A lone lysine stood on a loop at our site, in the company of methionines, prolines, arginines and acidic side chains. It belonged to the target, 3-oxoadipate enol-lactone hydrolase from Actinomycetes.

Here was the target's sequence: MTPPFVLLHPLGSDRHFWDPVRAALGQHHSIALDLPGHGAAPALPVGTSLAAYSDTVAQQIARLGTPVHLVGISLGGLVAQQLAATRPALVASAYLVDTVPVYPEPMQQMWRDRAHTARTEGLGPLVDPMVAMWFTPELADAGDPRVLQACSTFRATDPEGYARSCDLLAGADVRALLTPDLPPTVVVCGEDDTPPFRDAAEWMARVTGAEPVYWLPGKHACAVEFPDRFAAVLLSAVPA

And here was the starting minibinder, 74 residues long: MITERDFLEALRRYGRRNPEFERDLRDDLADIAGLPALLRRYRSADEAVSMLLFFTTRAGRRALRAALRREARR

Structure prediction before any mutation:
Amino acid sequence: MTPPFVLLHPLGSDRHFWDPVRAALGQHHSIALDLPGHGAAPALPVGTSLAAYSDTVAQQIARLGTPVHLVGISLGGLVAQQLAATRPALVASAYLVDTVPVYPEPMQQMWRDRAHTARTEGLGPLVDPMVAMWFTPELADAGDPRVLQACSTFRATDPEGYARSCDLLAGADVRALLTPDLPPTVVVCGEDDTPPFRDAAEWMARVTGAEPVYWLPGKHACAVEFPDRFAAVLLSAVPA
Amino acid sequence: MITERDFLEALRRYGRRNPEFERDLRDDLADIAGLPALLRRYRSADEAVSMLLFFTTRAGRRALRAALRREARR
């Protein structure tokens, strides 16, 4: 019996982000969770820390009674870093996907701006920026069902839950937690994700001893645009 | 090499859905001398537009430009 995969979605999504990856994993046990303020999960109070998001996930993992392969993309990747560092007994291995340990200052301001937009205008104005960031132009222009589903989920996300997660992203910094002593760690990033994510992938891999970075084709949502390749990374990187 | 034409073509793809953002971005990049230096930071017009689409306000876009200029002086 192998540890299950626990899958943590990006900002503005929910547990169904992972449906293509879970299909590619086939018989391998996986559990996709909703993070606070997304899907069916209630938002945590205003000003809630990354540690509190990590605690909600840790409680769900602890109920499984076994360490897990923890997979997090973007927002979920920050949660995975926090959890792997502070609750290593729950984590058999960590997969840090298209994520950062800290956002550069201009992106910290962008997150505060997005929180304001979400609260004052809803998520409608943010849909096109999300599509441009997440998917290759080829997939987006084709109107692929995965793009349509991502848009539908994004629009259905509670604007206040989204905004509180933006506030969290603006302030998160887990660089001091990342060392070679983490549970076995794999870093994955889309070759065409934006420079801050690619640079962060190289840094995280170096400081955790996880080199080399696993580069996938695609952008921020490379894991679901190329789910067979991503599933292969998950299944092949388990320590012998 | 990314040309201004390549950038504007990529930008127009997104402007139909978010015309206020497209207008604000064009206003922020009105300094032609600054646009070539900004474009050199990216590997493609799509990457450049995607990165700049992240920034929803003029203040955020100014902060990005300032950070890129500081990095370029190293």
């Amino acid at each position: 019996m192998t540890p299950p995969f626990v899958l943590l979605h990006p900002l503005g999504s929910d547990r169904h982000f992972w449906d293509p990856v879970r299909a590619a994993l086939g018989q391998h046990h996986s559990i996709a969770l909703d993070l606070p303020g997304h899907g069916a999960a209630p938002a945590l109070p205003v000003g809630t820390s990354l540690a509190a998001y990590s605690d909600t996930v840790a409680q769900q993992i602890a109920r499984l009674g076994t360490p897990v392969h923890l997979v997090g993309i973007s927002l979920g990747g920050l949660v995975a870093q926090q959890l792997a560092a502070t609750r290593p007994a729950l984590v058999a291995s960590a997969y840090l996907v298209d994520t950062v340990p800290v956002y550069p200052e201009p992106m910290q301001q962008m997150w505060r701006d997005r929180a304001h937009t979400a609260r004052t205008e809803g998520l409608g104005p943010l849909v096109d920026p999300m599509v441009a960031m997440w998917f290759t132009p080829e997939l987006a222009d084709a109107g692929d069902p995965r793009v349509l589903q991502a848009c539908s989920t994004f629009r259905a996300t509670d604007p206040e839950g989204y905004a509180r997660s933006c506030d969290l992203l603006a302030g998160a910094d887990v660089r001091a937690l990342l060392t070679p002593d983490l549970p076995p760690t794999v870093v994955v990033c889309g070759e065409d994700d934006t420079p801050p994510f690619r640079d962060a992938a190289e840094w995280m891999a170096r400081v955790t001893g996880a080199e080399p970075v696993y580069w996938l084709p695609g952008k921020h949502a490379c894991a679901v645009e190329f789910p067979d390749r991503f599933a292969a990374v998950l299944l092949s990187a388990v320590p012998a | 090499m990314i040309t201004e034409r390549d950038f504007l073509e990529a930008l127009r793809r997104y402007g139909r859905r978010n015309p206020e953002f497209e207008r604000d971005l064009r206003d922020d990049l009105a300094d032609i001398a600054g646009l070539p230096a900004l474009l050199r930071r990216y590997r493609s017009a799509d990457e450049a537009v995607s990165m700049l689409l992240f920034f929803t306000t003029r203040a955020g876009r100014r902060a990005l430009r300032a950070a890129l200029r500081r990095e370029a002086r190293r």

Every structure was computed rather than measured, so take each effect on binding as a prediction.

That lysine was the target's Lys219, and the binder's fourth helix met it with Asp46 and Ser50. As we go, residues numbered above 100 are the target's, and the rest are the binder's. In each round, a script made changes to the best design so far, which we'll call the incumbent.

## Round 1: I2L

We began with I2L, in a loop at the start of the binder, where Ile2 had no lasting contact with the target. The predicted interaction between the target and the I2L variant was essentially unaffected, and the starting design remained the incumbent. Leu2 made no lasting contact either, so the swap probably lay too far from the interface to matter.

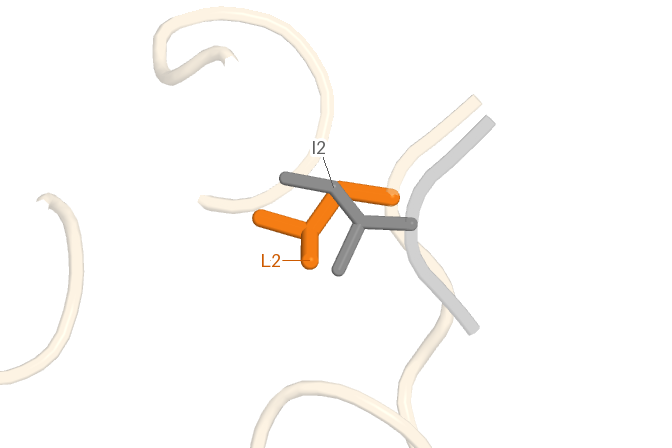
I2L, with the old binder laid onto the new pose, the old side chain gray and the new one orange; target residues, blue in other close-ups, were too distant to draw. Each close-up shows one of several predicted models, with close polar atoms joined by dashes; some don't hold up in repeat predictions, and the text doesn't count them.

## Round 2: L53D

Next came L53D, in helix 4, where Leu53 rested against the target's Pro129. With this change, the binder ended up binding worse in the prediction, so leucine stayed. The variant could not be placed reliably on the target. A plausible reason is that aspartate gives up water at a cost, and a nonpolar proline ring offers little in return.

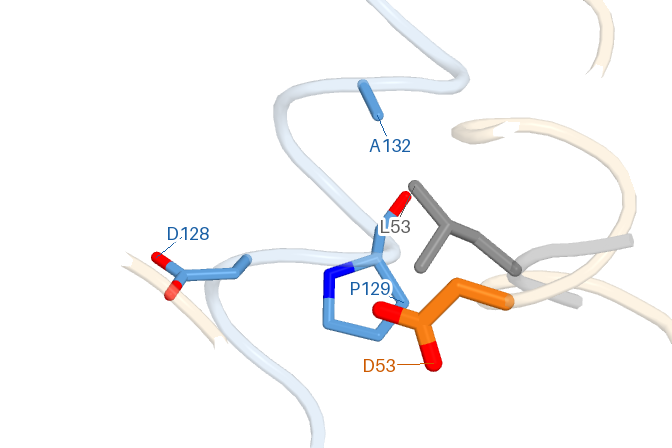
L53D, laid onto the earlier design's pose, with the target's Asp128, Pro129 and Ala132.

## Round 3: R43F and L53M

This round paired R43F with L53M, again at the leucine facing Pro129. Arg43, in a binder loop, hydrogen-bonded to the backbone of Glu191, formed a salt bridge with Asp192, and lay against Arg198 despite their like charges. What we got was a predicted decline in binding, and neither change was kept. No trustworthy pose emerged. Phenylalanine could not have supplied arginine's polar contacts, but we couldn't separate its effect from the methionine's.

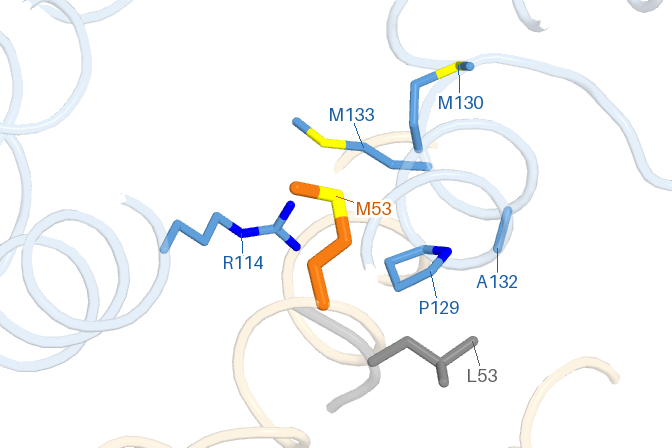
L53M, laid onto the earlier design's pose, near the target's Arg114, Pro129 and Met133.

## Round 4: R13K and E47K

R13K altered a helix 1 arginine that touched Pro137 and paired with Asp141. E47K altered a helix 4 glutamate that touched Pro195 and paired with Arg198. Predicted binding after both changes was worse than that of the incumbent, which stayed. The new contacts were uncertain. I'd suspect the charge reversal facing Arg198, although the shorter reach of Lys13 may also have mattered.

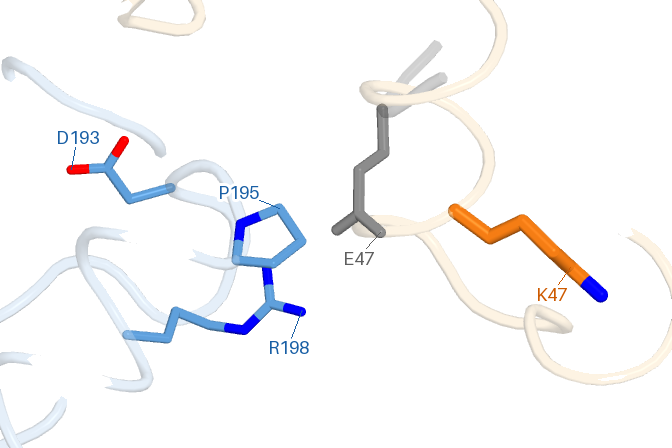
E47K, laid onto the earlier design's pose, with the target's Asp193, Pro195 and Arg198.

## Round 5: D46T and R70K

Then came D46T and R70K. Asp46 leaned on Pro137 and formed a salt bridge with our lysine, Lys219, while Arg70, in helix 5, had no regular partner on the target. This form of the binder was predicted to grip less tightly and was dropped. Its pose was unresolved. Losing the charge opposite Lys219 seemed the likelier cause, though neither change was tested alone.

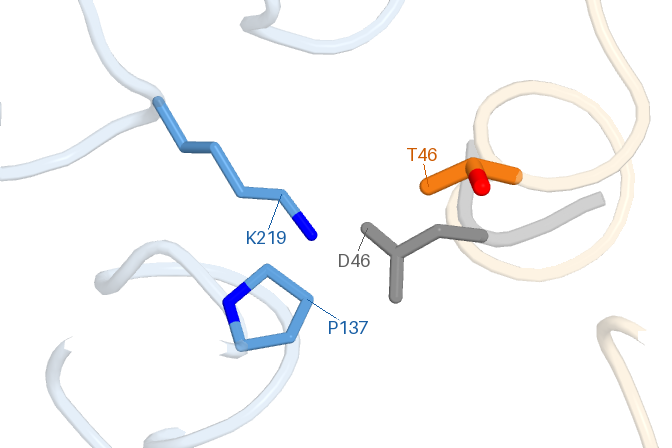
D46T beside the target's Pro137 and Lys219.

## Round 6: M51Y and T57S

M51Y replaced a helix 4 methionine nestled against Thr194 and Pro196, and T57S replaced a loop threonine that touched and hydrogen-bonded to Asp113. The modelled interaction between the target and this variant suffered, so the incumbent held. There was no dependable pose to inspect. A rigid ring may have fitted poorly where methionine could bend, or the threonine's methyl group may have been missed.

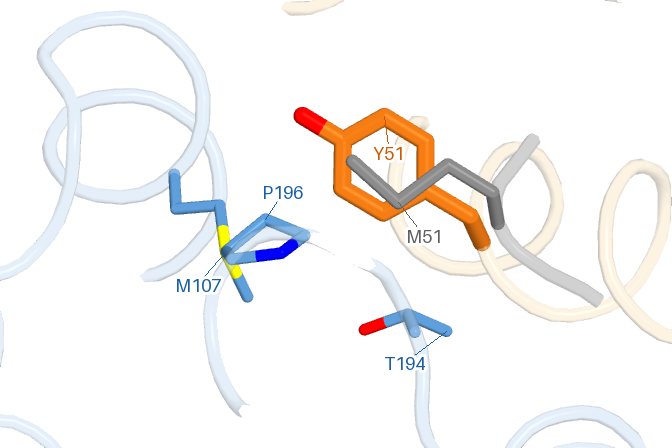
M51Y among the target's Met107, Thr194 and Pro196.

## Round 7: Y42I and F54D

Y42I came with F54D. Tyr42, in a loop, lay on Pro195. Phe54, in helix 4, sat among Met107, Met110 and Met133, its backbone hydrogen-bonded to Arg114. As for this pair, the binder ended up with worse computed binding, and both were discarded. The variant's placement was unclear. A carboxylate among methionines would probably be costly, though losing the tyrosine ring could have contributed.

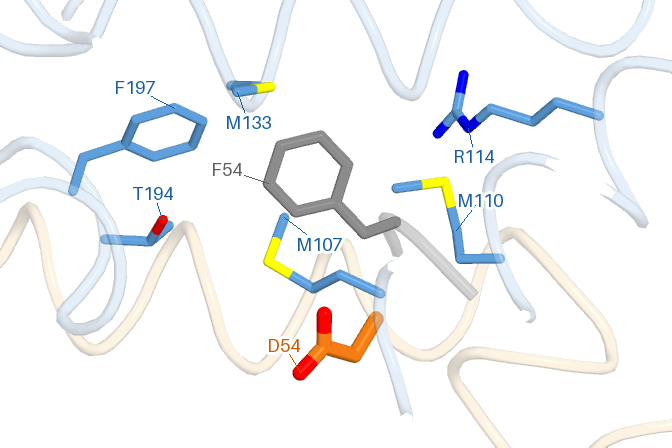
F54D, laid onto the earlier design's pose, with the target's Met107, Met110, Arg114 and Met133.

## Round 8: N18S and F54M

N18S changed a loop asparagine that only grazed Asp128, and F54M changed that same phenylalanine in the methionine cluster. What we got was a predicted improvement in binding, and the variant became the incumbent.

Ser18 now lay against Asp128 and hydrogen-bonded to it. Met54 kept Met107, Met133 and the backbone bond to Arg114, while trading Met110 for Thr194. Elsewhere, Tyr14 gained a hydrogen bond to Lys219 and Thr56 reached Leu126, although Ser50 lost its bond to the backbone of Ala132. The new polar contacts, the flexible nonpolar side chain, or both might explain the gain.

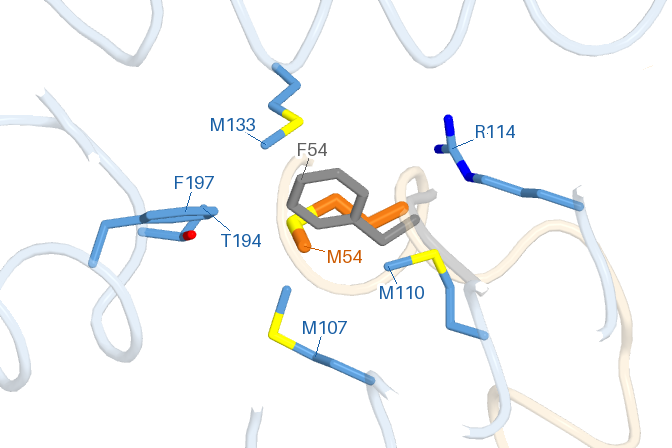
F54M with the target's Met107, Met110, Arg114, Met133 and Thr194.

## Round 9: E47W and M54Y

E47W removed the glutamate that touched Pro195 and paired with Arg198. M54Y replaced the new methionine against Met107, Met133 and Thr194. Computed binding afterwards was far worse than that of the incumbent, and the pair was rejected. No pose could be trusted. Trading a salt bridge for a bulky indole was one possible cause, and this round couldn't tell us what tyrosine would do alone.

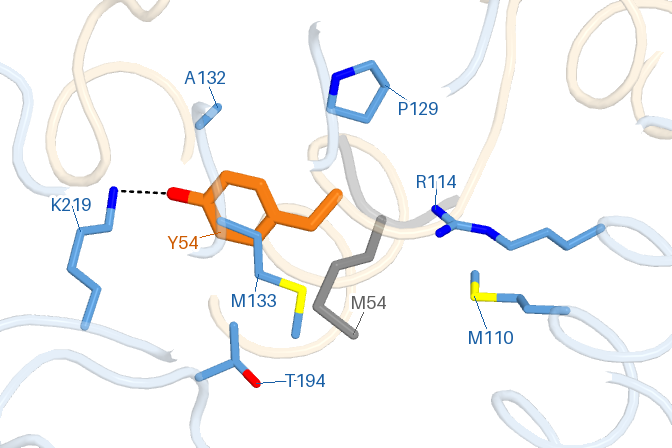
M54Y near the target's Met110, Arg114, Pro129 and Met133.

## Round 10: M51I and M54F

M51I changed the methionine now spanning Thr194, Pro195 and Pro196, while M54F returned phenylalanine to the spot beside Met107 and Met133. This form was predicted to grip the target far less tightly, so both binder methionines stayed. Its contacts could not be assigned. Isoleucine branches close to the backbone and may have fitted badly, but the reversion could also have undone some of the earlier gain.

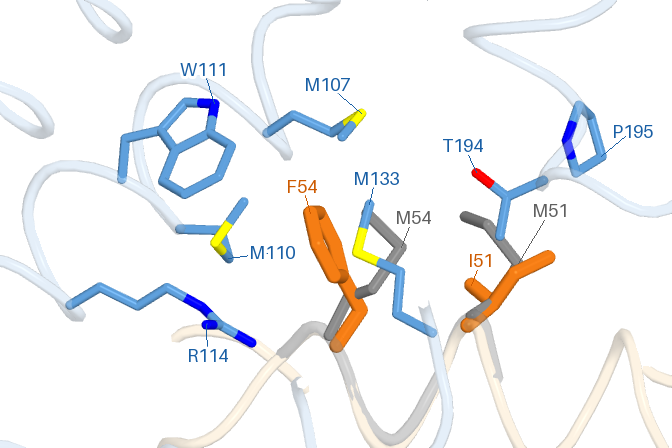
M54F and M51I with the target's Met107, Met110, Met133, Thr194 and Pro195.

## Round 11: T56P

T56P fell in the loop after helix 4, where Thr56 touched Leu126 and Pro129. The predicted interaction between the target and the T56P variant benefited, and proline was carried forward.

Pro56 lay against different partners, Asp113 and Arg114. Ser50 recovered its hydrogen bond to the backbone of Ala132, and Leu53 settled onto Pro129 again. Because proline restricts the backbone, it may have held the loop in a shape that seated the neighbouring helix better.

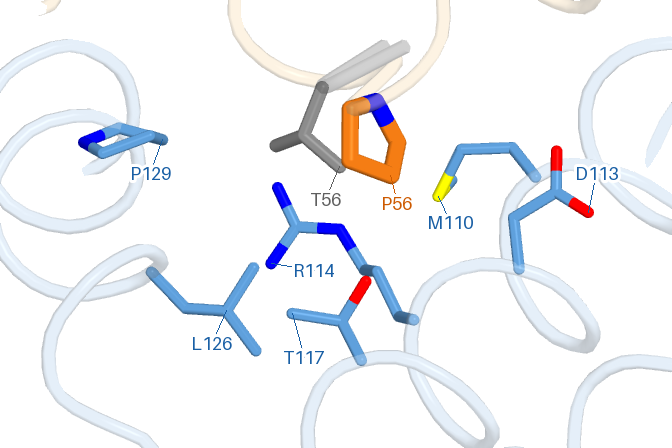
T56P with the target's Asp113, Arg114, Leu126 and Pro129.

## Round 12: M51R

M51R came alone, at the methionine lying across Thr194, Pro195 and Pro196. The binder ended up binding far worse in the model, and Met51 was retained. Arg51 still reached Thr194 and Pro196 and added Met107, while Ser18 stopped resting against Asp128. Notice that touching a surface doesn't mean suiting it: the likely problem was a charge in largely nonpolar surroundings.

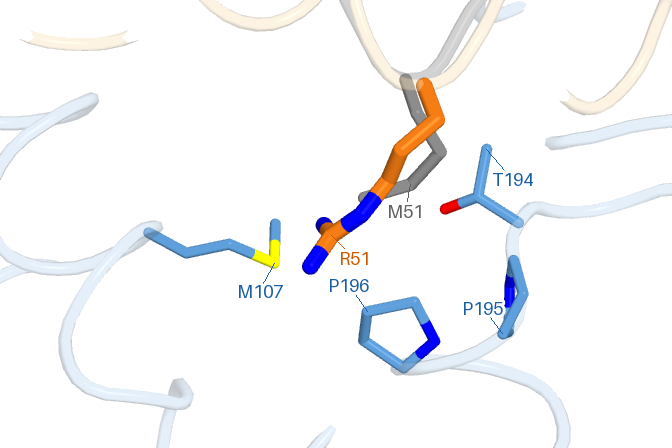
M51R among the target's Met107, Thr194, Pro195 and Pro196.

## Round 13: R43L

R43L took us back to the loop arginine that engaged the backbone of Glu191, paired with Asp192 and lay along Arg198. What we got was a steep decline in predicted binding, so arginine stayed. The variant had no well-defined pose. Leucine's side chain offers neither charge nor hydrogen bonds, which suggested that this acidic target loop needed a polar partner.

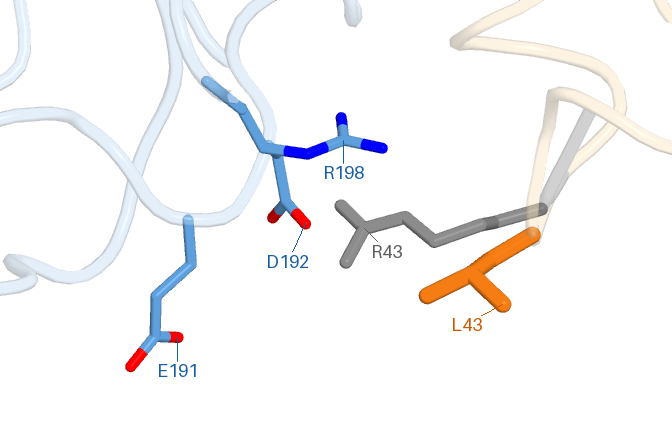
R43L beside the target's Glu191, Asp192 and Arg198.

## Round 14: L53A

L53A shortened the helix 4 leucine that rested on Pro129. Predicted binding after L53A was better than that of the incumbent, and the variant took its place.

Ala53 still touched Pro129. Meanwhile, Arg13 gained a salt bridge with Glu138, and Phe21 came against Asp128. A small, helix-friendly side chain may have let the surfaces settle together, without the charge that aspartate had brought here.

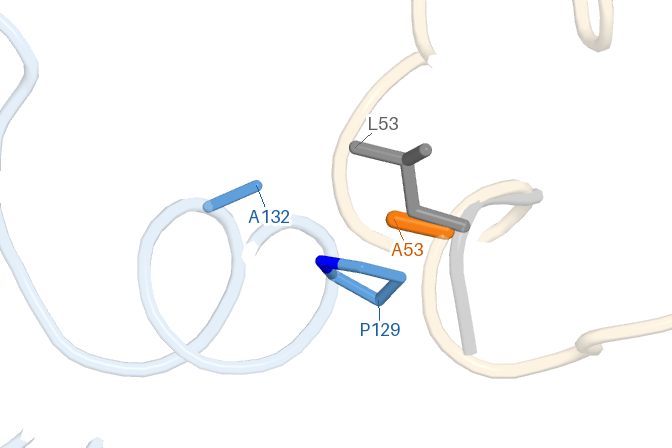
L53A with the target's Pro129 and Ala132.

## Round 15: R43M

R43M replaced Arg43, still in contact with Glu191, Asp192 and Arg198. The R43M form was expected to grip the target much less tightly, and it was set aside.

Met43 touched Pro195 instead, and Tyr42 lost its own contact with that proline. Glu47 came close to the like-charged Asp192, and Arg13 lost its salt bridges to Glu138 and Asp141. Together with the leucine and phenylalanine variants, this suggested that Arg43's polar contacts helped position the whole binder.

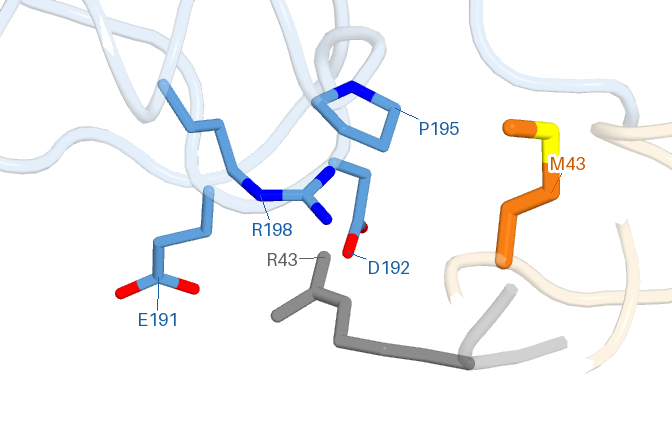
R43M with the target's Glu191, Asp192, Pro195 and Arg198.

## Round 16: M54Y

M54Y now came alone, at the methionine that touched Met107, Met133 and Thr194 and bonded through its backbone to Arg114. The computed interaction between the target and this variant benefited, and tyrosine was kept.

Tyr54 lay against Met110, Trp111, Arg114, Pro129 and Met133, with the backbone bond intact. Arg41 gained contact with Pro195 and a salt bridge with Asp199, and Glu47 reached Thr194. In exchange, Arg13 lost its bridge to Glu138, Tyr14 its bond to Lys219, and Ser18 its packing against Asp128. The ring probably filled this part of the site more fully. That cast suspicion on E47W in round 9, although T56P and L53A had since altered the surroundings.

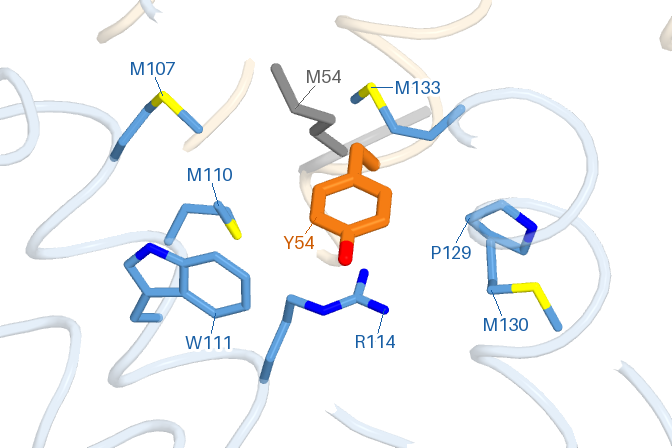
M54Y among the target's Met110, Trp111, Arg114, Pro129 and Met133.

## What the predictions favored

That variant was the best overall. It carried N18S, L53A, F54Y and T56P, and its predicted binding was far better than the starting design's.

Here was its sequence: MITERDFLEALRRYGRRSPEFERDLRDDLADIAGLPALLRRYRSADEAVSMLAYFPTRAGRRALRAALRREARR

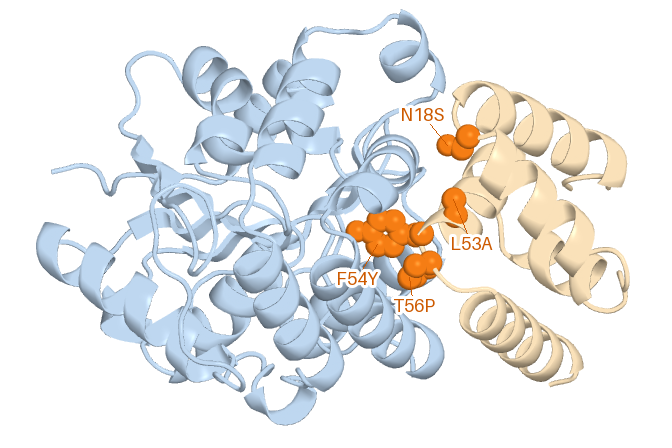
The final complex, with the target pale blue, the binder pale orange and the side chains that differ from the start as orange spheres.

So what did this target want? At the centre, the predictions favored uncharged side chains of the right shape: tyrosine at binder position 54 against Met110, Trp111 and Met133, flexible methionine at 51 against Thr194 and Pro196, and small alanine at 53. Just beyond that helix, they favored proline at 56, beside Asp113 and Arg114. Phe55 covered Pro106, Met107 and Met110, though it was never varied.

Around that centre, they favored polar partners, most clearly arginine at 43 for the target's acidic loop. Asp46 facing Lys219, Glu47 facing Arg198, Arg13 facing Asp141 and Thr57 facing Asp113 also looked worth keeping, although each, like position 18, was only changed alongside another residue.

The predictions argued against putting a charge on the nonpolar contacts, as with Arg51 or Asp53, and against a nonpolar side chain in place of Arg43.